# Mutations in a nanobody designed against a Rhizocola hellebori peptidase-domain protein

The starting design was a 117-residue nanobody (VHH) that sat with its CDR2 and adjoining framework against strands, loops and a short helix of the target, a peptidase S24/S26A/S26B/S26C domain-containing protein from Rhizocola hellebori. All structures and binding changes described here were computed, not measured.

Target sequence: MVLLLARRVLLVVRVSGPSMLPTFEHGDAVLAVRRGLGKRLRPGDIVVCRLPPAARGPDSLVIKRIREVDSDQVFLVGDGPHSYDSRQFGPIAAGHVVGRVIAHLRL

Starting design: QVQLQESGGGLVQPGGSLRLSCAASGFTFSDYNMRWYRQAPGEEREFVAFIRKKGSWTNYADSVKGRFTISRDNGKNTLYLQMNSLKPEDTAVYFCVAEDSDGEYSWGQGTQVTVSS

Numbering ran sequentially along each chain, without an antibody scheme. The binder's Phe47, Phe50, Trp57 and Asn59 gathered around target Pro91, whose backbone was hydrogen-bonded to binder Arg35. Binder Arg52 formed salt bridges with target Asp70 and Asp72, as did binder Asp62 with target Arg67. In CDR3, Tyr105 rested on target Ala54. Each variant was made by mutating the best binder so far, called the reference, and was compared with it.

1. Phe50→Gln was predicted to be neutral for binding, relative to the reference. In CDR2, the phenyl ring had lain against target Gln73 and Pro91. Glutamine replaced that packing with a hydrogen bond to Gln73, while binder Trp57 lost its hold on both residues. The polar bond may have offset the lost packing. Phe50 was retained.

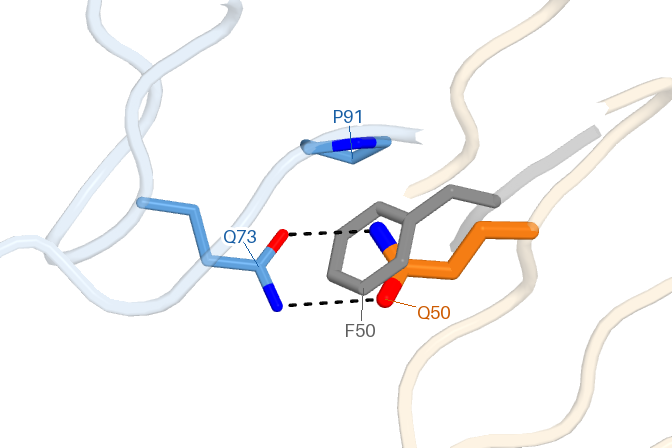
Phe50→Gln beside target Gln73 and Pro91, with the old side chain in gray, the new one in orange and target residues in blue. Each close-up shows one of several predicted models, with close polar atoms joined by dashes; the text follows the consensus of the predictions, so the two can differ.

2. After Phe50→Leu, the modelled affinity was about the same. Leucine lay against target Gln73 and Pro91 as phenylalanine had, suggesting that an aliphatic side chain could cover this patch about as well as a ring. Binder Arg35 gained a hydrogen bond to Gln73, and binder Trp57 came away from Pro91. The reference was unchanged.

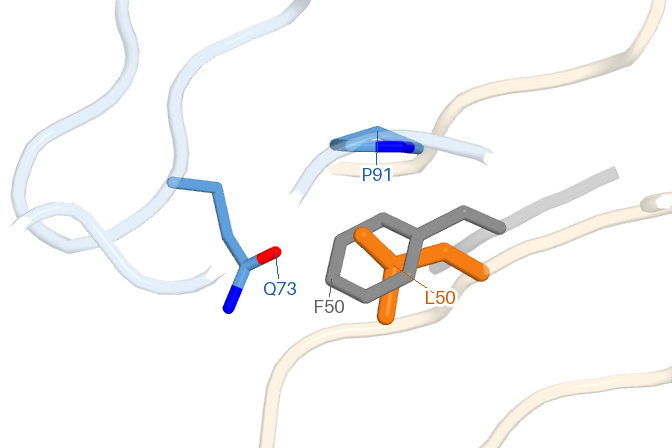
Phe50→Leu with target Gln73 and Pro91.

3. Gly103→Ala seemed to help binding in the model. This CDR3 glycine had made no consistent contact with the target, and alanine only grazed target Ala93 and His96. In the framework, binder Tyr37 gained packing against target Phe89, although binder Arg45 came near the similarly charged target Arg56. Alanine restricts a backbone more than glycine does, so it may have steadied the loop. The mutation was carried forward.

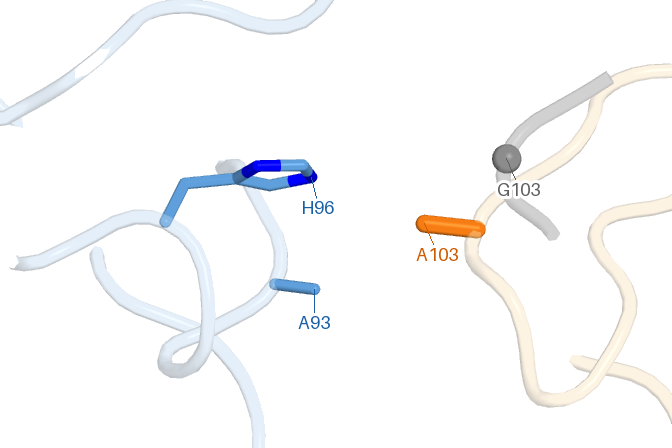
Gly103→Ala with target Ala93 and His96.

4. For Tyr105→Thr, the model expected binding to fall. The CDR3 tyrosine had rested on target Ala54, which the much shorter threonine scarcely reached. Uncovering that small nonpolar side chain probably cost more than was recovered by a new hydrogen bond from binder Arg35 to the backbone of target Phe89. Tyr105 stayed.

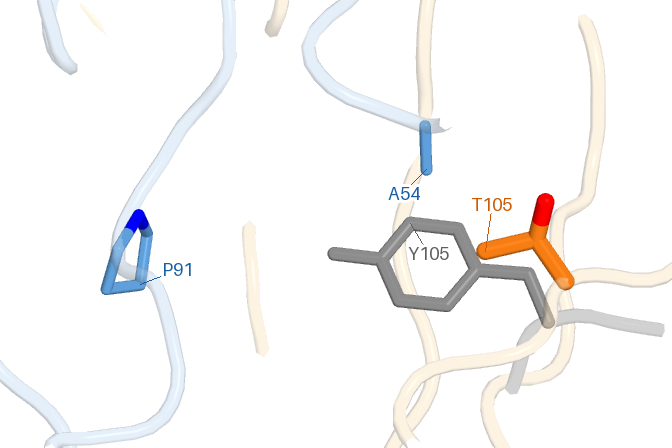
Tyr105→Thr with target Ala54 and Pro91.

5. As a result of Phe50→Asp, a great deal of predicted affinity was lost. Aspartate gave up the packing on target Pro91 and only brushed target Gln73. Binder Arg52 also lost its salt bridge to target Asp70. A short, charged side chain is costly to remove from water, and it probably suited neither the proline ring nor the acidic stretch nearby. The mutation was dropped.

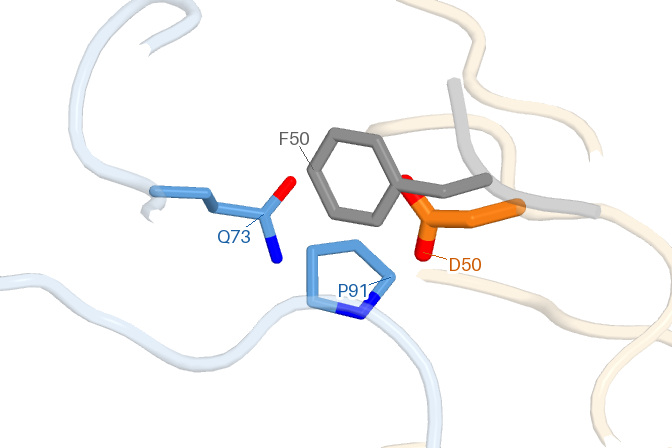
Phe50→Asp with target Gln73 and Pro91.

6. Phe50→His was predicted to be detrimental to binding. Histidine kept the contact with target Pro91 and hydrogen-bonded to target Gln73, against which phenylalanine had packed. Further off, binder Tyr37 lost its packing on target Phe89. The local contacts did not explain the decline, particularly as polar glutamine had been tolerated in the starting design. Phe50 remained.

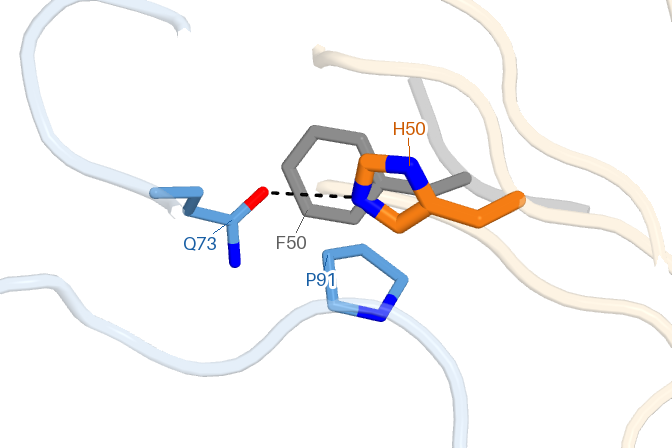
Phe50→His with target Gln73 and Pro91.

7. After Thr58→Ile, the computed affinity was higher. Neither side chain at this CDR2 position made lasting contact with the target, and the only new packing was between binder Tyr37 and target Ala54. Isoleucine favors extended strands and may have supported its binder neighbors Trp57 and Asn59, but the contacts gave no direct explanation. This variant became the reference.

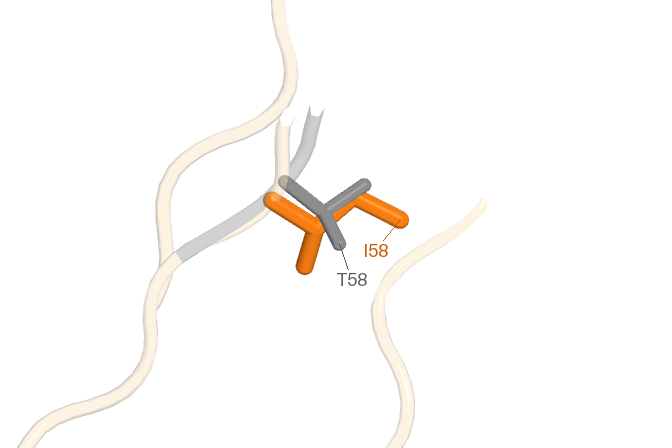
Thr58→Ile, with no target residue near enough to be drawn.

8. Ser56→Thr seemed not to matter for predicted binding. Like serine, threonine had no persistent partner on the target at this CDR2 position, so its extra methyl group apparently had little to act on. Binder Arg35 gained packing against target Pro91 without evident benefit. The reference kept Ser56.

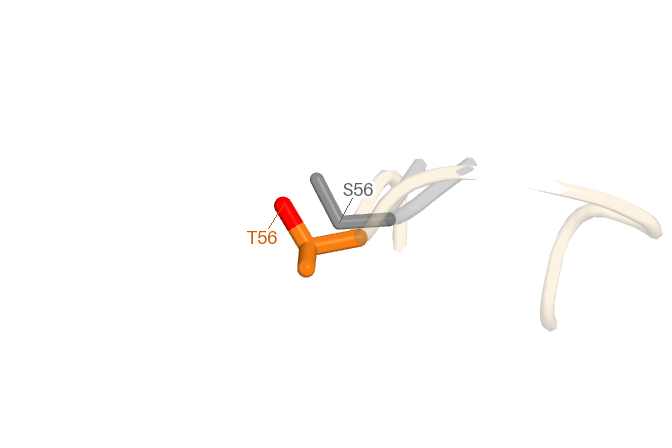
Ser56→Thr, with no target residue within drawing range.

9. For Phe50→Gln together with Tyr105→Trp, the model expected binding to fall sharply. Gln50 again traded packing on target Gln73 and Pro91 for a hydrogen bond to Gln73, while Trp105 lay on target Ala54 as tyrosine had. Binder Arg35 lost its hydrogen bond to Gln73, and binder Tyr37 left Ala54. The bulkier indole may have crowded that area, but glutamine had been neutral only in an earlier reference, so neither mutation could be blamed alone. Both were dropped.

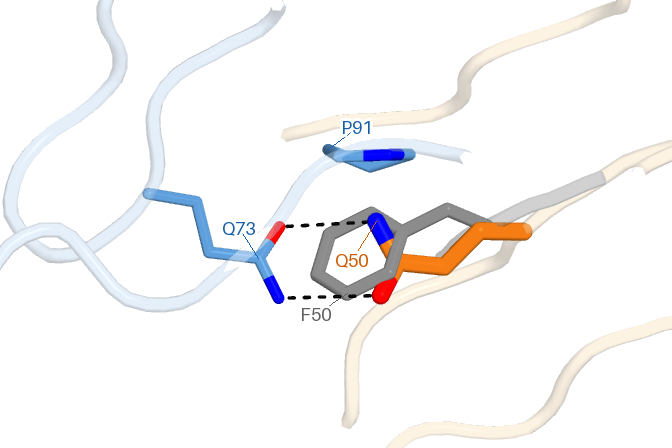
Phe50→Gln in the double variant, with target Gln73 and Pro91.

10. As a result of Trp57→Tyr, much of the modelled affinity was lost. In this reference, the CDR2 tryptophan hydrogen-bonded to target Glu68 and spread across target Glu68, Val69, Asp70, Gln73 and Pro91. Tyrosine held on to Asp70 alone. Its smaller ring apparently could not span the surface that the indole covered. Trp57 was kept.

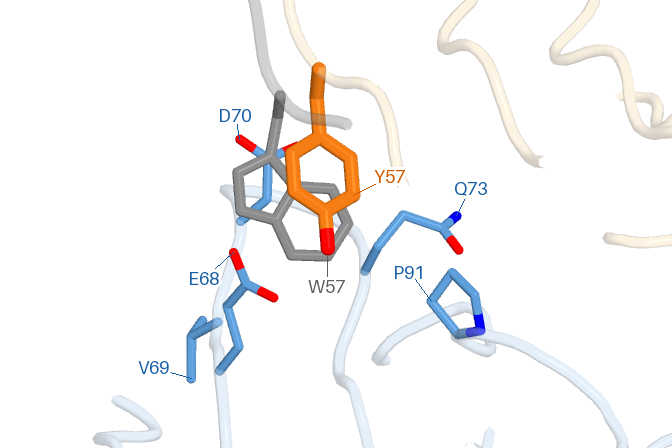
Trp57→Tyr with target Glu68, Val69, Asp70, Gln73 and Pro91.

11. Asn33→Asp combined with Ser56→Thr was predicted to be beneficial for binding. In CDR1, Asn33 had only skimmed target Asp72 and Gln73, whereas aspartate hydrogen-bonded to Gln73 despite the nearby negative charge of Asp72. Thr56 still had no regular target contact. Binder Trp57 gained packing on target Phe75, binder Asn59 gained it on target Pro91, and binder Asp62 formed a backbone hydrogen bond with target Arg87. Binder Tyr37 let go of target Ala54 and Phe89. Since Ser56→Thr alone had been neutral in the same reference, Asp33 was the likelier source of the gain. Both mutations were carried forward.

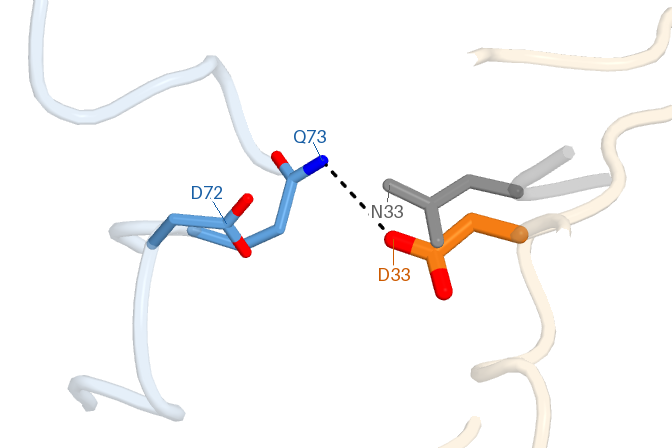
Asn33→Asp with target Asp72 and Gln73.

12. After Asp33→Ser and Asn59→Tyr, the predicted affinity was far lower. Serine lost the hydrogen bond to target Gln73. In CDR2, Tyr59 kept asparagine's packing on target Phe75 and Pro91 and also reached target Glu68. Binder Trp57 lost Phe75 and binder Asp62 lost target Arg87, although binder Tyr37 recovered its earlier contacts. The missing bond, crowding by the tyrosine ring, or both could have been responsible. Neither mutation was kept.

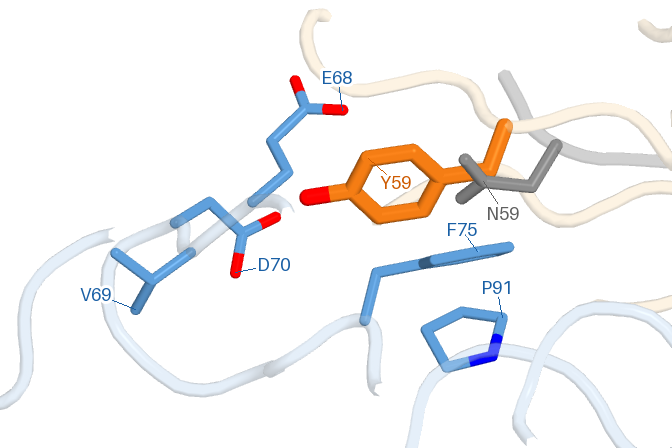
Asn59→Tyr with target Glu68, Val69, Asp70, Phe75 and Pro91.

13. Arg52→Phe with Glu99→Lys seemed to hurt modelled binding badly. Arg52 in CDR2 had paired with target Asp70 and Asp72, and Glu99 in CDR3 had hydrogen-bonded to target Gln73. The variant could not be placed reliably on the target, so its contacts were unknown. Phenylalanine cannot form salt bridges, and lysine reversed the charge at position 99, making either a plausible cause. The reference stood.

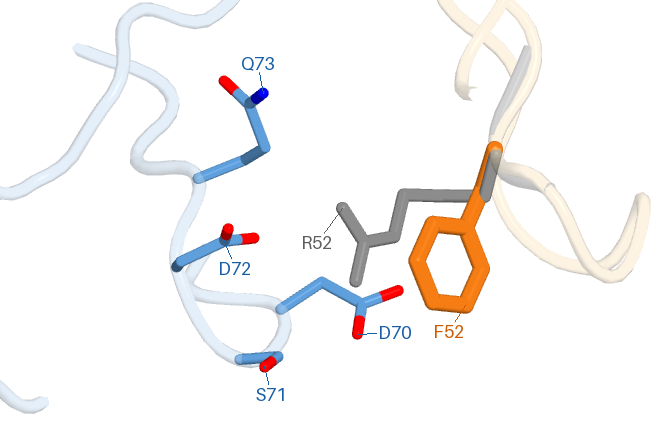
Arg52→Phe, overlaid on the reference's pose, with target Asp70, Ser71, Asp72 and Gln73.

14. For Trp57→Asn, the model expected a steep fall in binding. Tryptophan had covered target Glu68, Asp70, Gln73, Phe75 and Pro91 while hydrogen-bonding to Glu68, and no trustworthy arrangement of the complex emerged with asparagine. An amide can also donate a hydrogen bond, which suggested that the broad ring surface was the greater loss. The mutation was discarded.

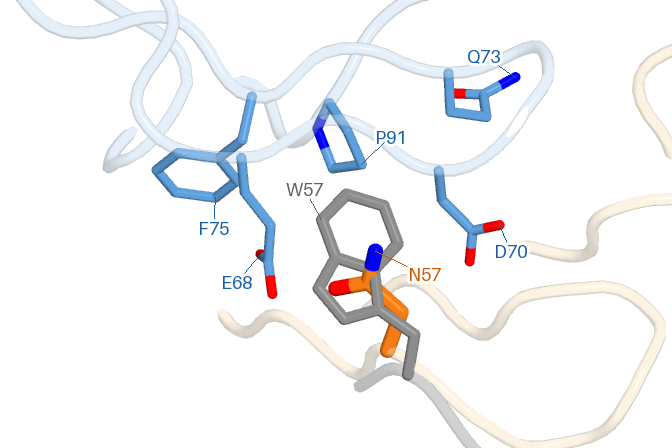
Trp57→Asn with target Glu68, Asp70, Gln73, Phe75 and Pro91.

15. As a result of Trp57→Phe, predicted affinity was lost, though less than with asparagine. Phenylalanine lay against target Glu68, Val69, Asp70 and Gln73, but lacked the hydrogen bond to Glu68 and the packing on target Phe75 and Pro91. A nonpolar ring thus appeared to do only part of the indole's work. Trp57 stayed.

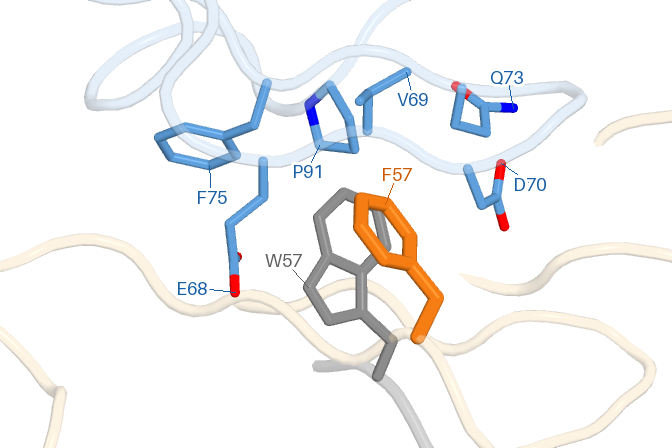
Trp57→Phe with target Glu68, Val69, Asp70, Gln73, Phe75 and Pro91.

16. Trp57→His was predicted to be strongly detrimental to binding. The model found no dependable placement for this variant, so new contacts could not be read. Histidine offers a ring NH as tryptophan does, but was probably too small and polar to bridge from target Glu68 to Phe75 and Pro91. The reference was unchanged.

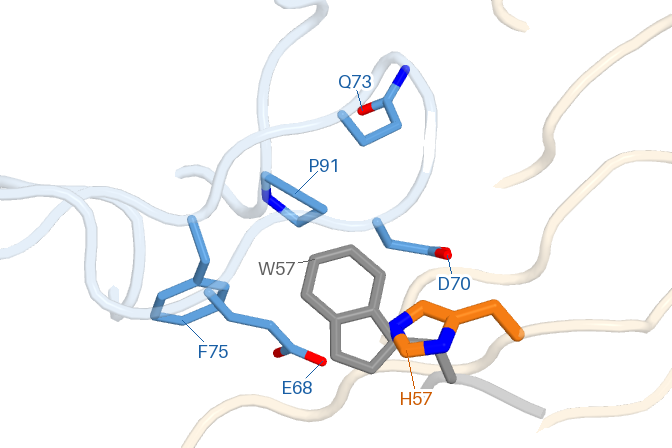
Trp57→His with target Glu68, Asp70, Gln73, Phe75 and Pro91.

17. After Arg52→Asn and Trp57→Tyr, the computed affinity was much lower. Short, neutral Asn52 hardly reached target Asp70, and the salt bridges to Asp70 and Asp72 were gone. Tyr57 kept a hydrogen bond to target Glu68 and packing on target Asp70 and Pro91, but no longer covered Gln73 or Phe75. Tyrosine alone had been very costly in variant 10, so the share due to Asn52 was uncertain. Both were dropped.

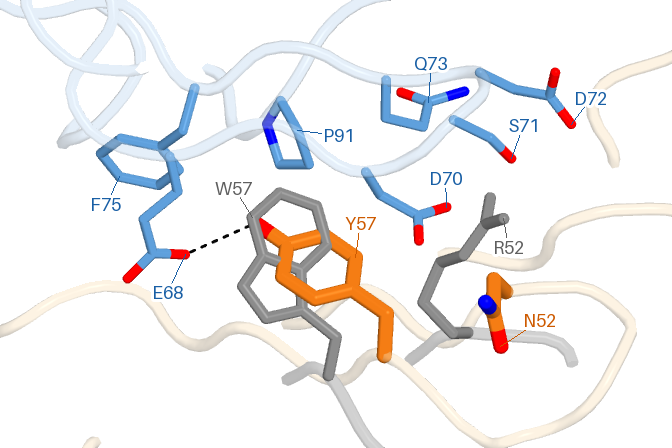
Trp57→Tyr and Arg52→Asn with target Glu68, Asp70, Ser71, Asp72, Gln73, Phe75 and Pro91.

18. Trp57→Tyr, made alone in the current reference, seemed to hurt predicted binding severely. This time the binder's position on the target was too uncertain for contacts to be assigned. The result agreed with variant 10 and again pointed to the indole's reach from target Glu68 to Pro91. The contacts did not establish why tyrosine fared worse than phenylalanine. Trp57 was retained.

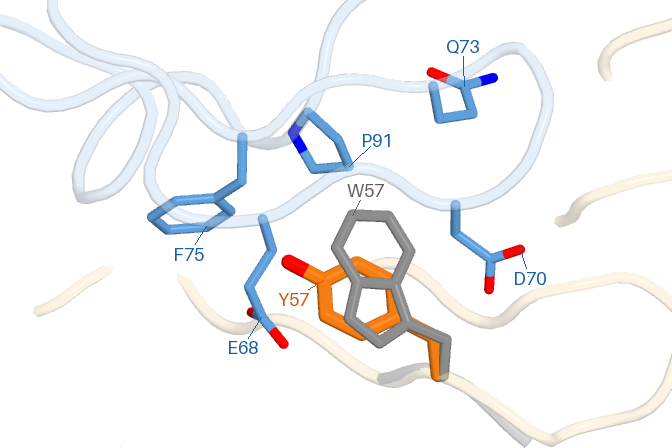
Trp57→Tyr, overlaid on the reference's pose, with target Glu68, Asp70, Gln73, Phe75 and Pro91.

19. For Trp57→Val with Tyr105→Leu, the model expected binding to fall a long way. Smaller aliphatic side chains replaced both the indole lying across the target's strands and the ring resting on target Ala54, and no convincing complex was obtained. Earlier substitutions made Val57 a likely contributor, but shrinking Tyr105 had also been costly, and the effects were not separated. Neither mutation was kept.

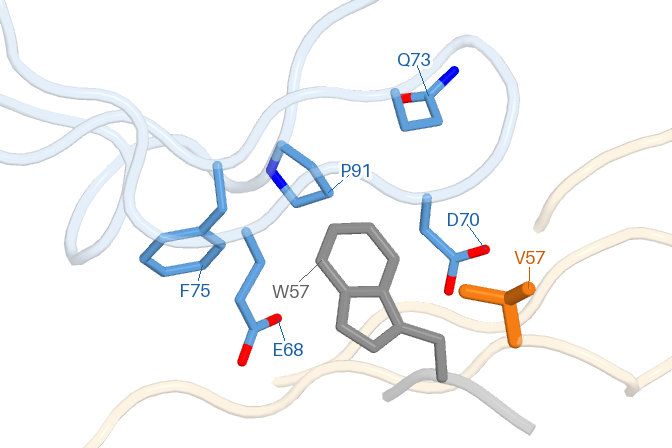
Trp57→Val with target Glu68, Asp70, Gln73, Phe75 and Pro91.

The best design overall was variant 11, which carried Asn33→Asp, Ser56→Thr, Thr58→Ile and Gly103→Ala. It was predicted to bind far better than the starting design, and its interface was modelled with confidence.

Final design: QVQLQESGGGLVQPGGSLRLSCAASGFTFSDYDMRWYRQAPGEEREFVAFIRKKGTWINYADSVKGRFTISRDNGKNTLYLQMNSLKPEDTAVYFCVAEDSDAEYSWGQGTQVTVSS

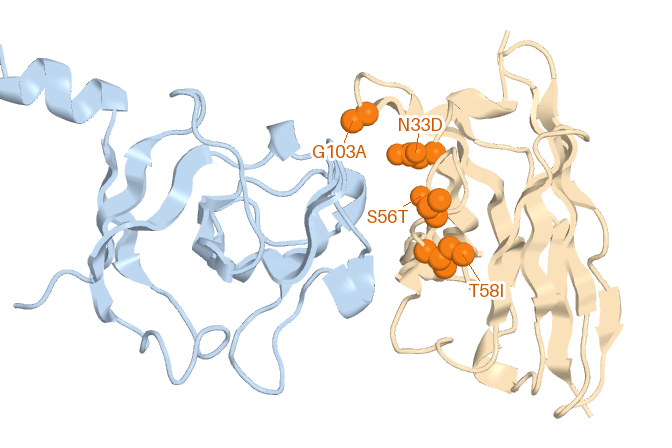
The whole final complex, with the target in pale blue, the binder in pale orange and side chains that differ from the start as orange spheres.

Taken together, the predictions favored a binder that covered target Pro91 and the adjacent strands while supplying hydrogen bonds to target Gln73. The clearest preference was for tryptophan at binder position 57, where a broad ring and a donor for target Glu68 came in the same side chain. Position 50 did well with phenylalanine and tolerated leucine or glutamine, while tyrosine at 105 suited target Ala54. Binder Asp33, Arg35 and Glu99 provided the bonds to Gln73. Binder Arg52 matched target Asp70 and Asp72, and compact binder Asn59 fitted against target Phe75 and Pro91, although positions 52, 59 and 99 were changed only alongside others. Framework residues Glu44, Arg45, Phe47 and Asp62 completed the interface, at target Arg56 and from Arg87 to Gly90, but were never varied.

The predictions disfavored every tested replacement of Trp57, aspartate or histidine at 50, and threonine at 105. They favored keeping the central aromatic residues and making small changes around them: aspartate at 33, and isoleucine at 58 and alanine at 103, which had little or no contact with the target and may have steadied the binder itself.